Client: The site on my target, the Bacillaceae cell fate regulator YmcA, is helical and mixes oily side chains with acids, bases and amides. Burying a polar group costs energy unless it finds a partner. How does a nanobody cover such a surface?

The target is: MAKFTREEIIRRTEELAKMIAETEEVEFYKRAEQQINNNKKVNEKIAQIKKLQKQAVNLQHYGKYAALKDTENKINQLQQEIDELPIVDEFKQSQNEVNDILQMVTKTIAANVANELEEKTHKN

The starting nanobody is: QVQLVESGGGLVQPGGSLRLSCVASGFVLSLYSVNWFRQAPGKEREFVAGVERGDRGTYYADSVKGRFTVSRDDAKNTVYLQMNSLKPEDTGVYYCKRQRRFSDDALWGQGTQVTVSS

This is the structural model for those sequences.
């Protein structure tokens, strides 16, 4: 008697995901990410951060806490320099916008399914 | 509203196993990488393991390679840390941290206690 299988629902969900991927928000996210990935200064700073993070793990392991603090300060400075770039701000905003769309879609599906169940807990 | 919550910690004997969960609320975890950190009493937080968004990879501190496995289940908005062959030096509070690839993101969980002792 059921009209739809789980597999059919998943297939239609994949179609919805393609539509979402073609929104201005997701297209902007993709462009922003690509611009950052191609940014030489950002890539150099990220590489430095990764090297310092590995050093920090070793310093922590050997209990060298003064050097660890200095390394963490360098990481924070590099991260601040990245965060101040306009293309990074643009990416952060686009990521938030994509997240908002996905949450909206999820909440809308859940709310409409709950309404179809006609089961609301009455507190009377 | 936006939070990470760790669970699954506890008391375990050396050689035992635990599986930690990190559940995200208020945001879609699939857009982010997640790192696990731990903090023993009197020490600084240290990196343990991380998983990048999607299937882009995992990475581990040398002290846990081969014993710990990090994974994610984006459908459940959750990241896991499977900890095998536990040692007393693994004792500490374990935290998950949301990570943006290009930006500092200071969203941390509250932590879950792991104690390895006989």
């Amino acid at each position: 008697m059921a009209k739809f299988t789980r597999e059919e629902i998943i297939r239609r969900t994949e179609e919805l995901a393609k539509m979402i991927a073609e929104t201005e928000e997701v297209e902007f996210y993709k462009r922003a990410e690509q611009q950052i990935n191609n940014n030489k200064k950002v890539n150099e700073k990220i590489a430095q951060i990764k090297k310092l993070q590995k050093q920090a793990v070793n310093l922590q392991h050997y209990g060298k806490y003064a050097a660890l603090k200095d390394t963490e300060n360098k990481i924070n400075q590099l991260q601040q320099e990245i965060d101040e770039l306009p293309i990074v701000d643009e990416f952060k905003q686009s990521q938030n916008e994509v997240n908002d769309i996905l949450q909206m879609v999820t909440k809308t599906i859940a709310a409409n399914v709950a309404n179809e169940l006609e089961e609301k807990t009455h507190k009377n | 509203q936006v939070q990470l919550v760790e669970s699954g910690g506890g008391l375990v004997q050396p050689g035992g196993s635990l599986r930690l969960s990190c559940v995200a609320s208020g945001f879609v975890l699939s857009l982010y990488s997640v790192n696990w950190f731990r903090q023993a009493p009197g020490k600084e937080r240290e990196f343990v393991a991380g998983v990048e968004r999607g299937d882009r990879g995992t990475y581990y501190a040398d002290s846990v390679k081969g014993r710990f496995t990090v994974s994610r289940d984006d459908a459940k908005n959750t990241v896991y840390l499977q900890m095998n062959s536990l040692k007393p030096e693994d004792t500490g509070v374990y935290y998950c941290k949301r990570q943006r690839r290009f930006s500092d993101d200071a969203l941390w969980g509250q932590g879950t206690q792991v104690t390895v002792s006989s």

Consultant: All the structures and binding effects here are computed, and none is measured. Numbering runs sequentially along each chain, without an antibody scheme. Each trial alters the working design, meaning the best so far, and is compared with it.

Client: Tell me whether L31Q, in the binder's CDR1 loop, leaves it holding the target more or less tightly than the working design does.

Consultant: Less tightly, by prediction. An oily leucine becomes a polar amide, but neither version can be placed reliably on the target, so contacts offer no explanation.

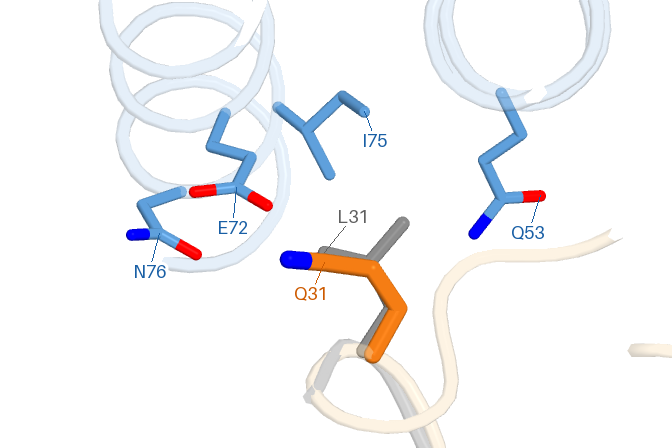
L31Q near target Q53, E72, I75 and N76, with the old binder laid onto the new pose, the old side chain gray, the new one orange and target residues blue. In every panel, a dashed line is a polar contact in that particular model; the text goes by what most predictions agree on, which may be fewer bonds.

Client: Would you keep or drop V28L, also in CDR1?

Consultant: Drop it; predicted binding suffers. Leucine adds just one carbon, and with the docking still uncertain, the cause is unclear. The starting sequence remains the working design.

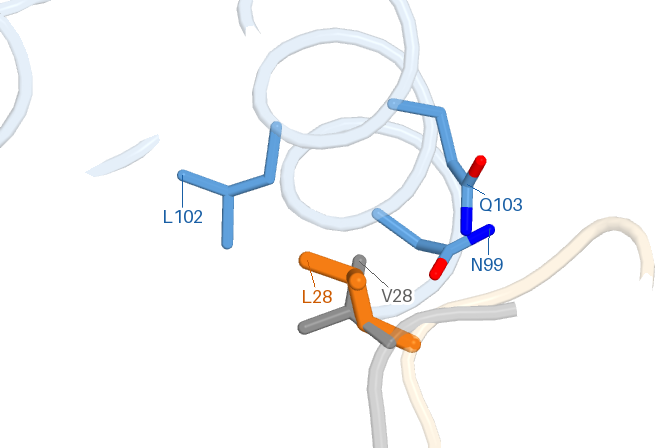
V28L with target N99, L102 and Q103.

Client: Suppose I say D55N in CDR2 with D104S in CDR3 would impair recognition. True?

Consultant: Not true; modelled recognition improves, and a credible pose appears. Binder S104 rests against target Q79 and hydrogen bonds to target D83 through both backbone and side chain, while binder N55 has no lasting contact. Removing an acid beside target D83 plausibly relieves repulsion, though neither substitution is tested alone. Both enter the working design.

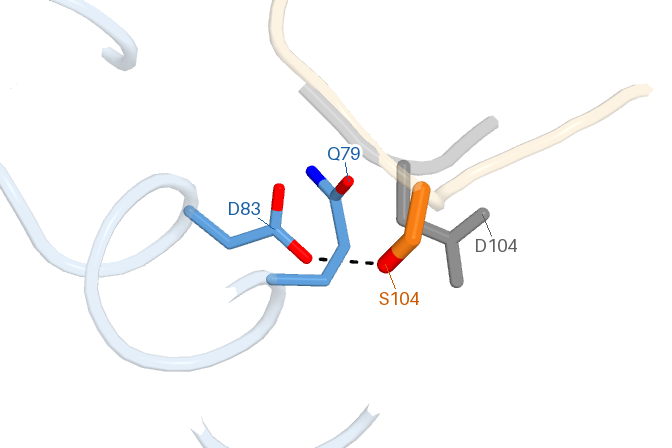
D104S with target Q79 and D83.

Client: Should I expect R101S with D105G, both in CDR3, to boost binding?

Consultant: No, expect a decline. Binder R101 has a salt bridge to target E33, a hydrogen bond to target N37 and packing against target F91, whereas binder D105 only grazes target K92. The variant has no dependable pose. Serine may be too short to fill arginine's place, or glycine may loosen the loop. Neither is kept.

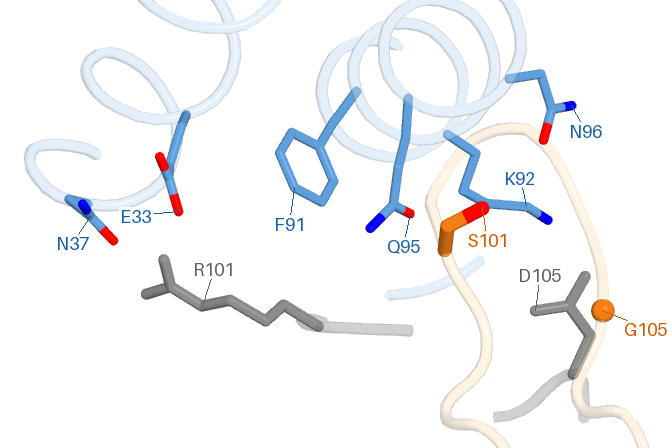
R101S and D105G laid onto the earlier design's pose, with target E33, N37, F91 and K92.

Client: With G54R, in CDR2, does the nanobody bind the target better or worse than the working design?

Consultant: Worse in this background, the predictions say, so it is set aside. Binder G54 has no regular partner on the target, and the arginine variant cannot be docked with confidence. The contacts don't account for the decline.

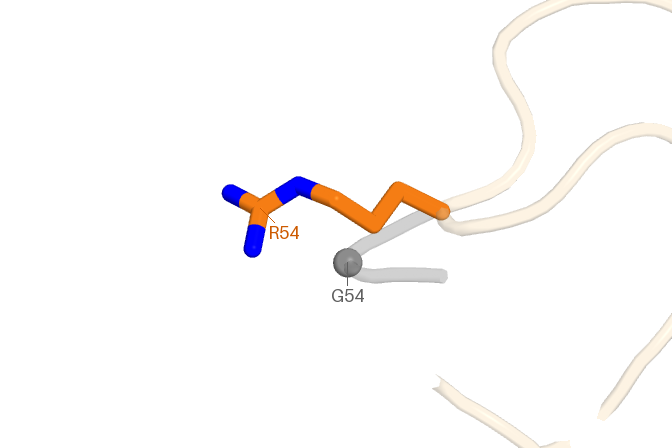
G54R, with no target residue close enough to draw.

Client: Would you keep or drop G26L, in CDR1?

Consultant: Drop it; computed binding weakens. The backbone of binder G26 hydrogen bonds to target Q103, and with leucine the pose becomes uncertain. Glycine allows backbone angles that leucine disfavors, which may be what this bond needs.

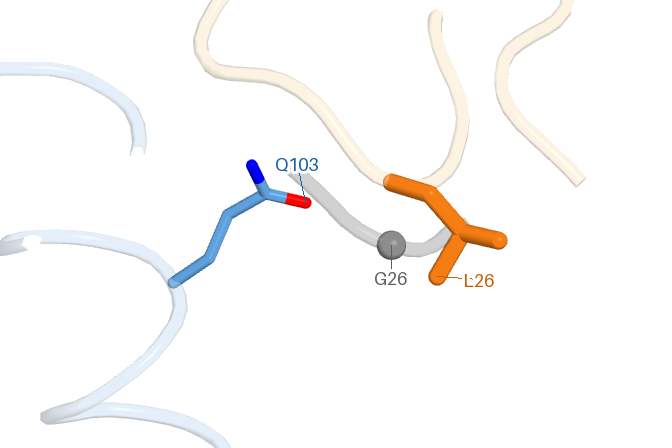
G26L with target Q103.

Client: F27I and Y32G in CDR1, plus S103N and D105I in CDR3, would impair recognition. True?

Consultant: True, predicted recognition is severely impaired. In the working design, binder Y32 lies against target Q95 and binder S103 against target K92. Binder F27 only brushes target N99 and Q103, as binder D105 does target K92. No reliable pose survives. Losing the tyrosine ring is a plausible cause, but any of the four could contribute, and the set is dropped.

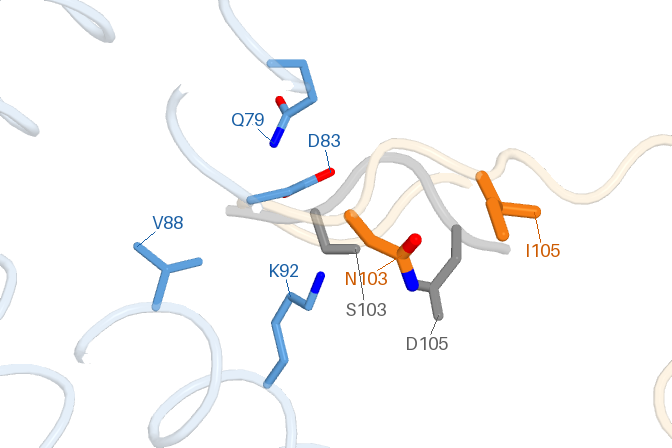
S103N and D105I with target Q79, D83, V88 and K92.

Client: Should I expect a boost from L31V with Y32R, in CDR1?

Consultant: No, expect a steep decline. Binder L31 nestles against target V98, N99 and L102, and its backbone bonds to target Q95, which binder Y32 also touches. The variant has no trustworthy placement. A shorter valine and a flexible, charged arginine probably fit this uncharged stretch poorly. The working design stands.

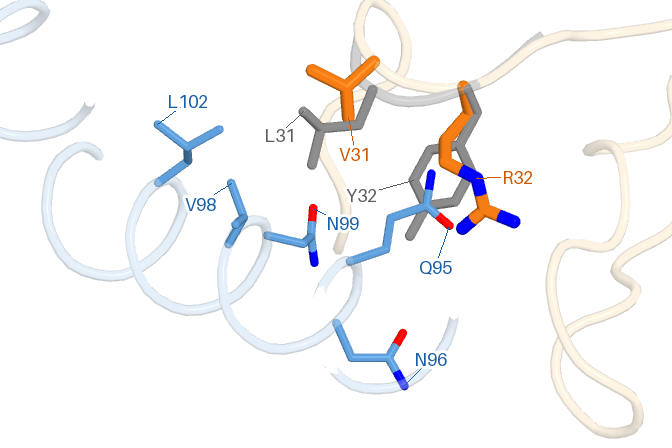
L31V and Y32R laid onto the earlier design's pose, with target Q95, V98, N99 and L102.

Client: Tell me whether S33E, G54R, R101F and S103N, spanning all three binder loops, leave the nanobody with a stronger or weaker hold on the target.

Consultant: Far stronger, by prediction, and all four are carried forward. Binder F101 trades arginine's polar bonds for a hydrophobic patch of target I36, I46, I82, V88 and F91. Binder R54 gains a salt bridge to target E33. Binder position 103 moves from target K92 to target Q79, adding a backbone hydrogen bond, while the binder's own E33, like the serine before it, has no stable partner.

The binder's framework also gains packing against target Q53, V57 and Q60, though contacts with target L102 and Y29 are lost by binder L31 and R53. Burying the ring is an attractive explanation, but it is not isolated. G54R alone lowers predicted binding, so its value may depend on its neighbors.

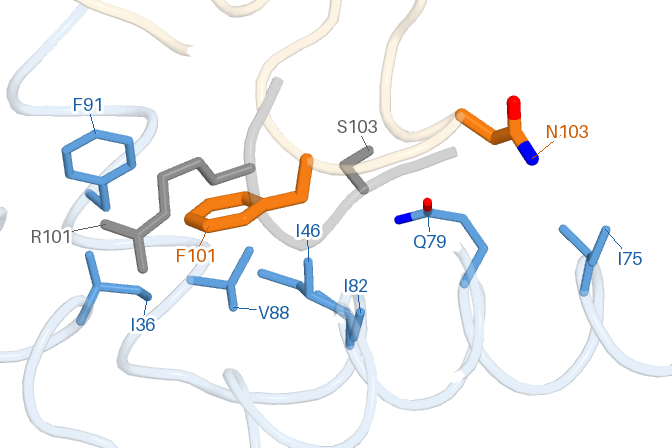
R101F and S103N, with the old binder laid onto the new pose, among target I36, I46, Q79, I82, V88 and F91.

Client: Would you keep or drop L31F in CDR1 with R53T in CDR2?

Consultant: Drop it; modelled binding suffers badly. Binder R53 forms a salt bridge with target E33, hydrogen bonds to target N37 and leans on target F91; threonine does none of this. Binder F31 still touches target Y29, Q95 and V98, but loses leucine's backbone bond to Q95 and its contact with target N99. The binder shifts, and new contacts around target V57, Q60 and H61 apparently fail to compensate.

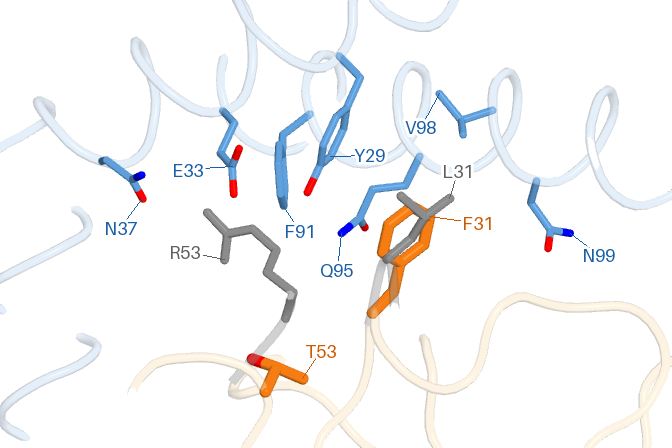
L31F and R53T with target Y29, E33, N37, F91, Q95 and V98.

Client: Q99N, in the binder's CDR3, would impair recognition. True?

Consultant: Not true; computed recognition stays about steady. Neither amide holds a consistent target contact here, which may be why shortening it is tolerated. Binder E46 loses a hydrogen bond to target Q60, and binder F47 its contact with target Q53, at little apparent cost. The working design keeps glutamine.

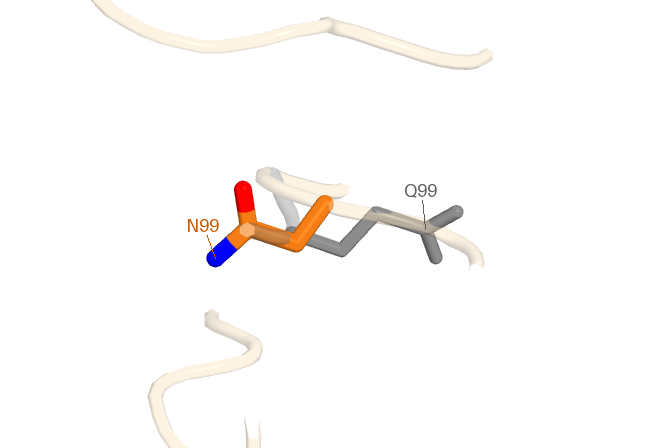
Q99N, with no target residue near enough to show.

Client: Should I expect D105R, in CDR3, to boost binding?

Consultant: Yes, a boost is predicted, and it joins the working design. Binder D105 grazes target K92, yet arginine finds no lasting partner, so the benefit looks indirect, perhaps through loop shape or overall charge. Binder E33 gains a salt bridge to target K50, binder F47 meets target K54, and binder R54 meets target Y29. Meanwhile binder R100 leaves target K92, and binder R53 loses packing against target E33.

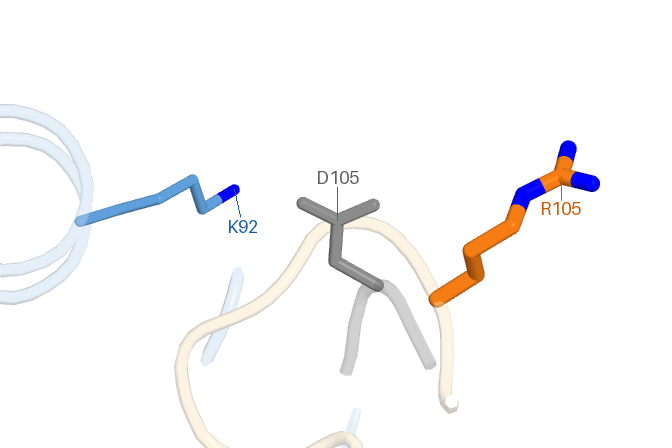
D105R with target K92.

Client: Does the nanobody bind better or worse with its own E33D plus the reversions R54G, F101R and R105D?

Consultant: Far worse, as modelled, so none is kept. Binder D33 loses the salt bridge to target K50, and binder G54 loses target Y29 and E33. Binder F101, which in the working design sits against target I46, I49 and K50 with a backbone bond to target Q79, becomes an arginine that only bonds to target N37. Binder D105 again skims target K92, and the pose moves. Losing hydrophobic burial and charge pairs together probably explains the fall.

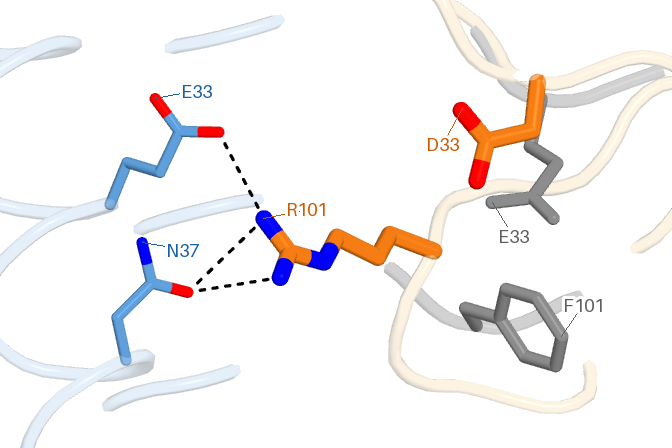
Binder F101R and E33D, with the old binder laid onto the new pose, near target E33 and N37.

Client: Would you keep or drop L31G, Y32K, Y59F and S104K, spread over the three loops?

Consultant: Drop them; predicted binding falls sharply. Binder G31 gives up leucine's hold on target Y29, Q95 and V98. Binder K32 merely brushes target Y29, whereas tyrosine touches target Q95 and hydrogen bonds to target N99. Binder position 59 meets target K50 with either ring, and position 104 loses a faint contact with target K92. The binder repositions and its V28 loses target N99 and L102, so I suspect the CDR1 changes, without proof.

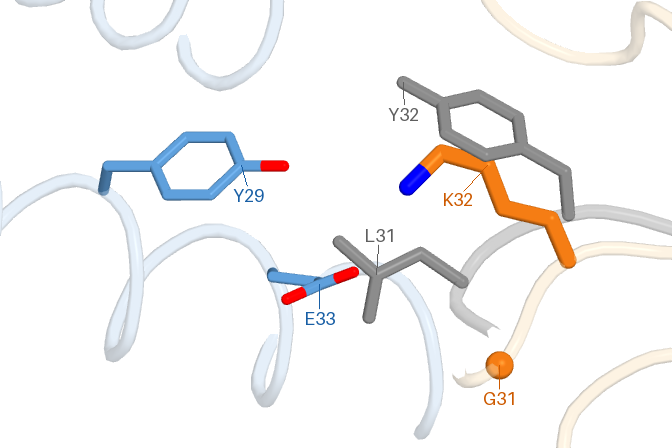
L31G and Y32K, with the old binder laid onto the new pose, near target Y29 and E33.

Client: F27G in CDR1 with R54P in CDR2 would impair recognition. True?

Consultant: True, and heavily so in the predictions; both are dropped. Binder F27 has only a glancing contact with target N99, but binder R54 lies against target Y29 and pairs with target E33. The variant has no convincing pose. Proline cannot make that salt bridge and constrains the backbone, while losing the ring may unsettle CDR1.

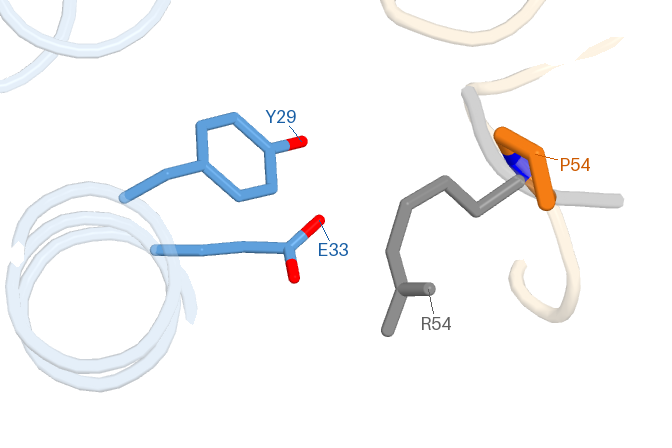
R54P laid onto the earlier design's pose, with target Y29 and E33.

Client: Should I expect F101L, in CDR3, to boost binding?

Consultant: No, expect essentially no change. Phenylalanine contacts target I46, I49, K50 and Q79, while leucine settles among target I36, I46, V88 and F91. Binder R100 swaps target Q79 and D83 for K92 and Q95. This suggests hydrophobic bulk matters more than aromaticity at binder position 101. Phenylalanine stays.

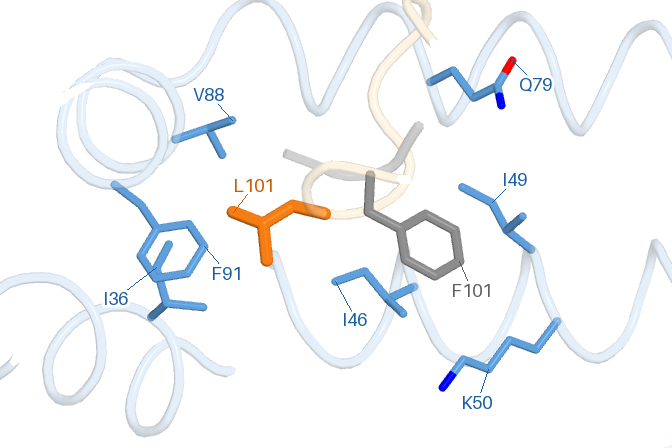
F101L with target I36, I46, I49, K50, Q79, V88 and F91.

Client: Which design is best overall?

Consultant: The one carrying S33E, G54R, D55N, R101F, S103N, D104S and D105R. It is predicted to bind far better than the start, with a confidently modelled interface.

Its sequence is: QVQLVESGGGLVQPGGSLRLSCVASGFVLSLYEVNWFRQAPGKEREFVAGVERRNRGTYYADSVKGRFTVSRDDAKNTVYLQMNSLKPEDTGVYYCKRQRFFNSRALWGQGTQVTVSS

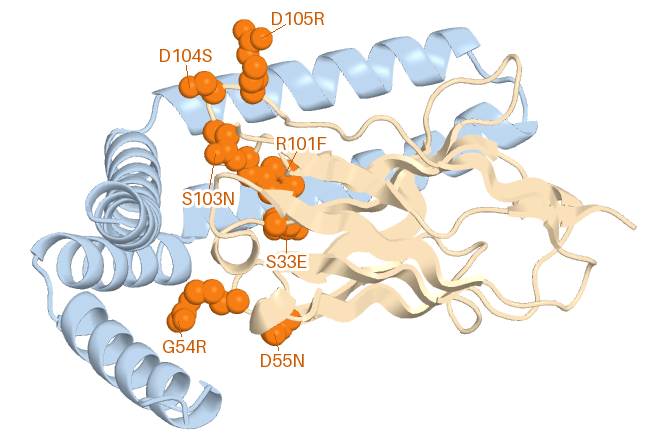
The whole final complex, with the target pale blue, the binder pale orange and side chains that differ from the start as orange spheres.

Client: So what does this target want from a binder?

Consultant: The predictions favor a hydrophobic center ringed by matched polar groups. Phenylalanine or leucine at binder 101, alongside binder F102, covers the patch around target I46 and F91. Arginines at binder 53 and 54 pair with target E33, glutamates at binder 33 and 52 with target K50, and binder R100 with target D83. Arginine is also preferred to aspartate at binder 105, apparently indirectly.

Binder G26, V28, L31 and Y32 follow the target helix from Q95 to Q103 through packing and hydrogen bonds, while the binder's framework K43, E44, E46 and F47 cover target Q53 to Q60. The predictions argue against bulk at binder 26 and, from combined substitutions only, against shrinking binder L31, replacing binder Y32 with glycine or a positive charge, or stripping out the CDR2 arginines that face target E33.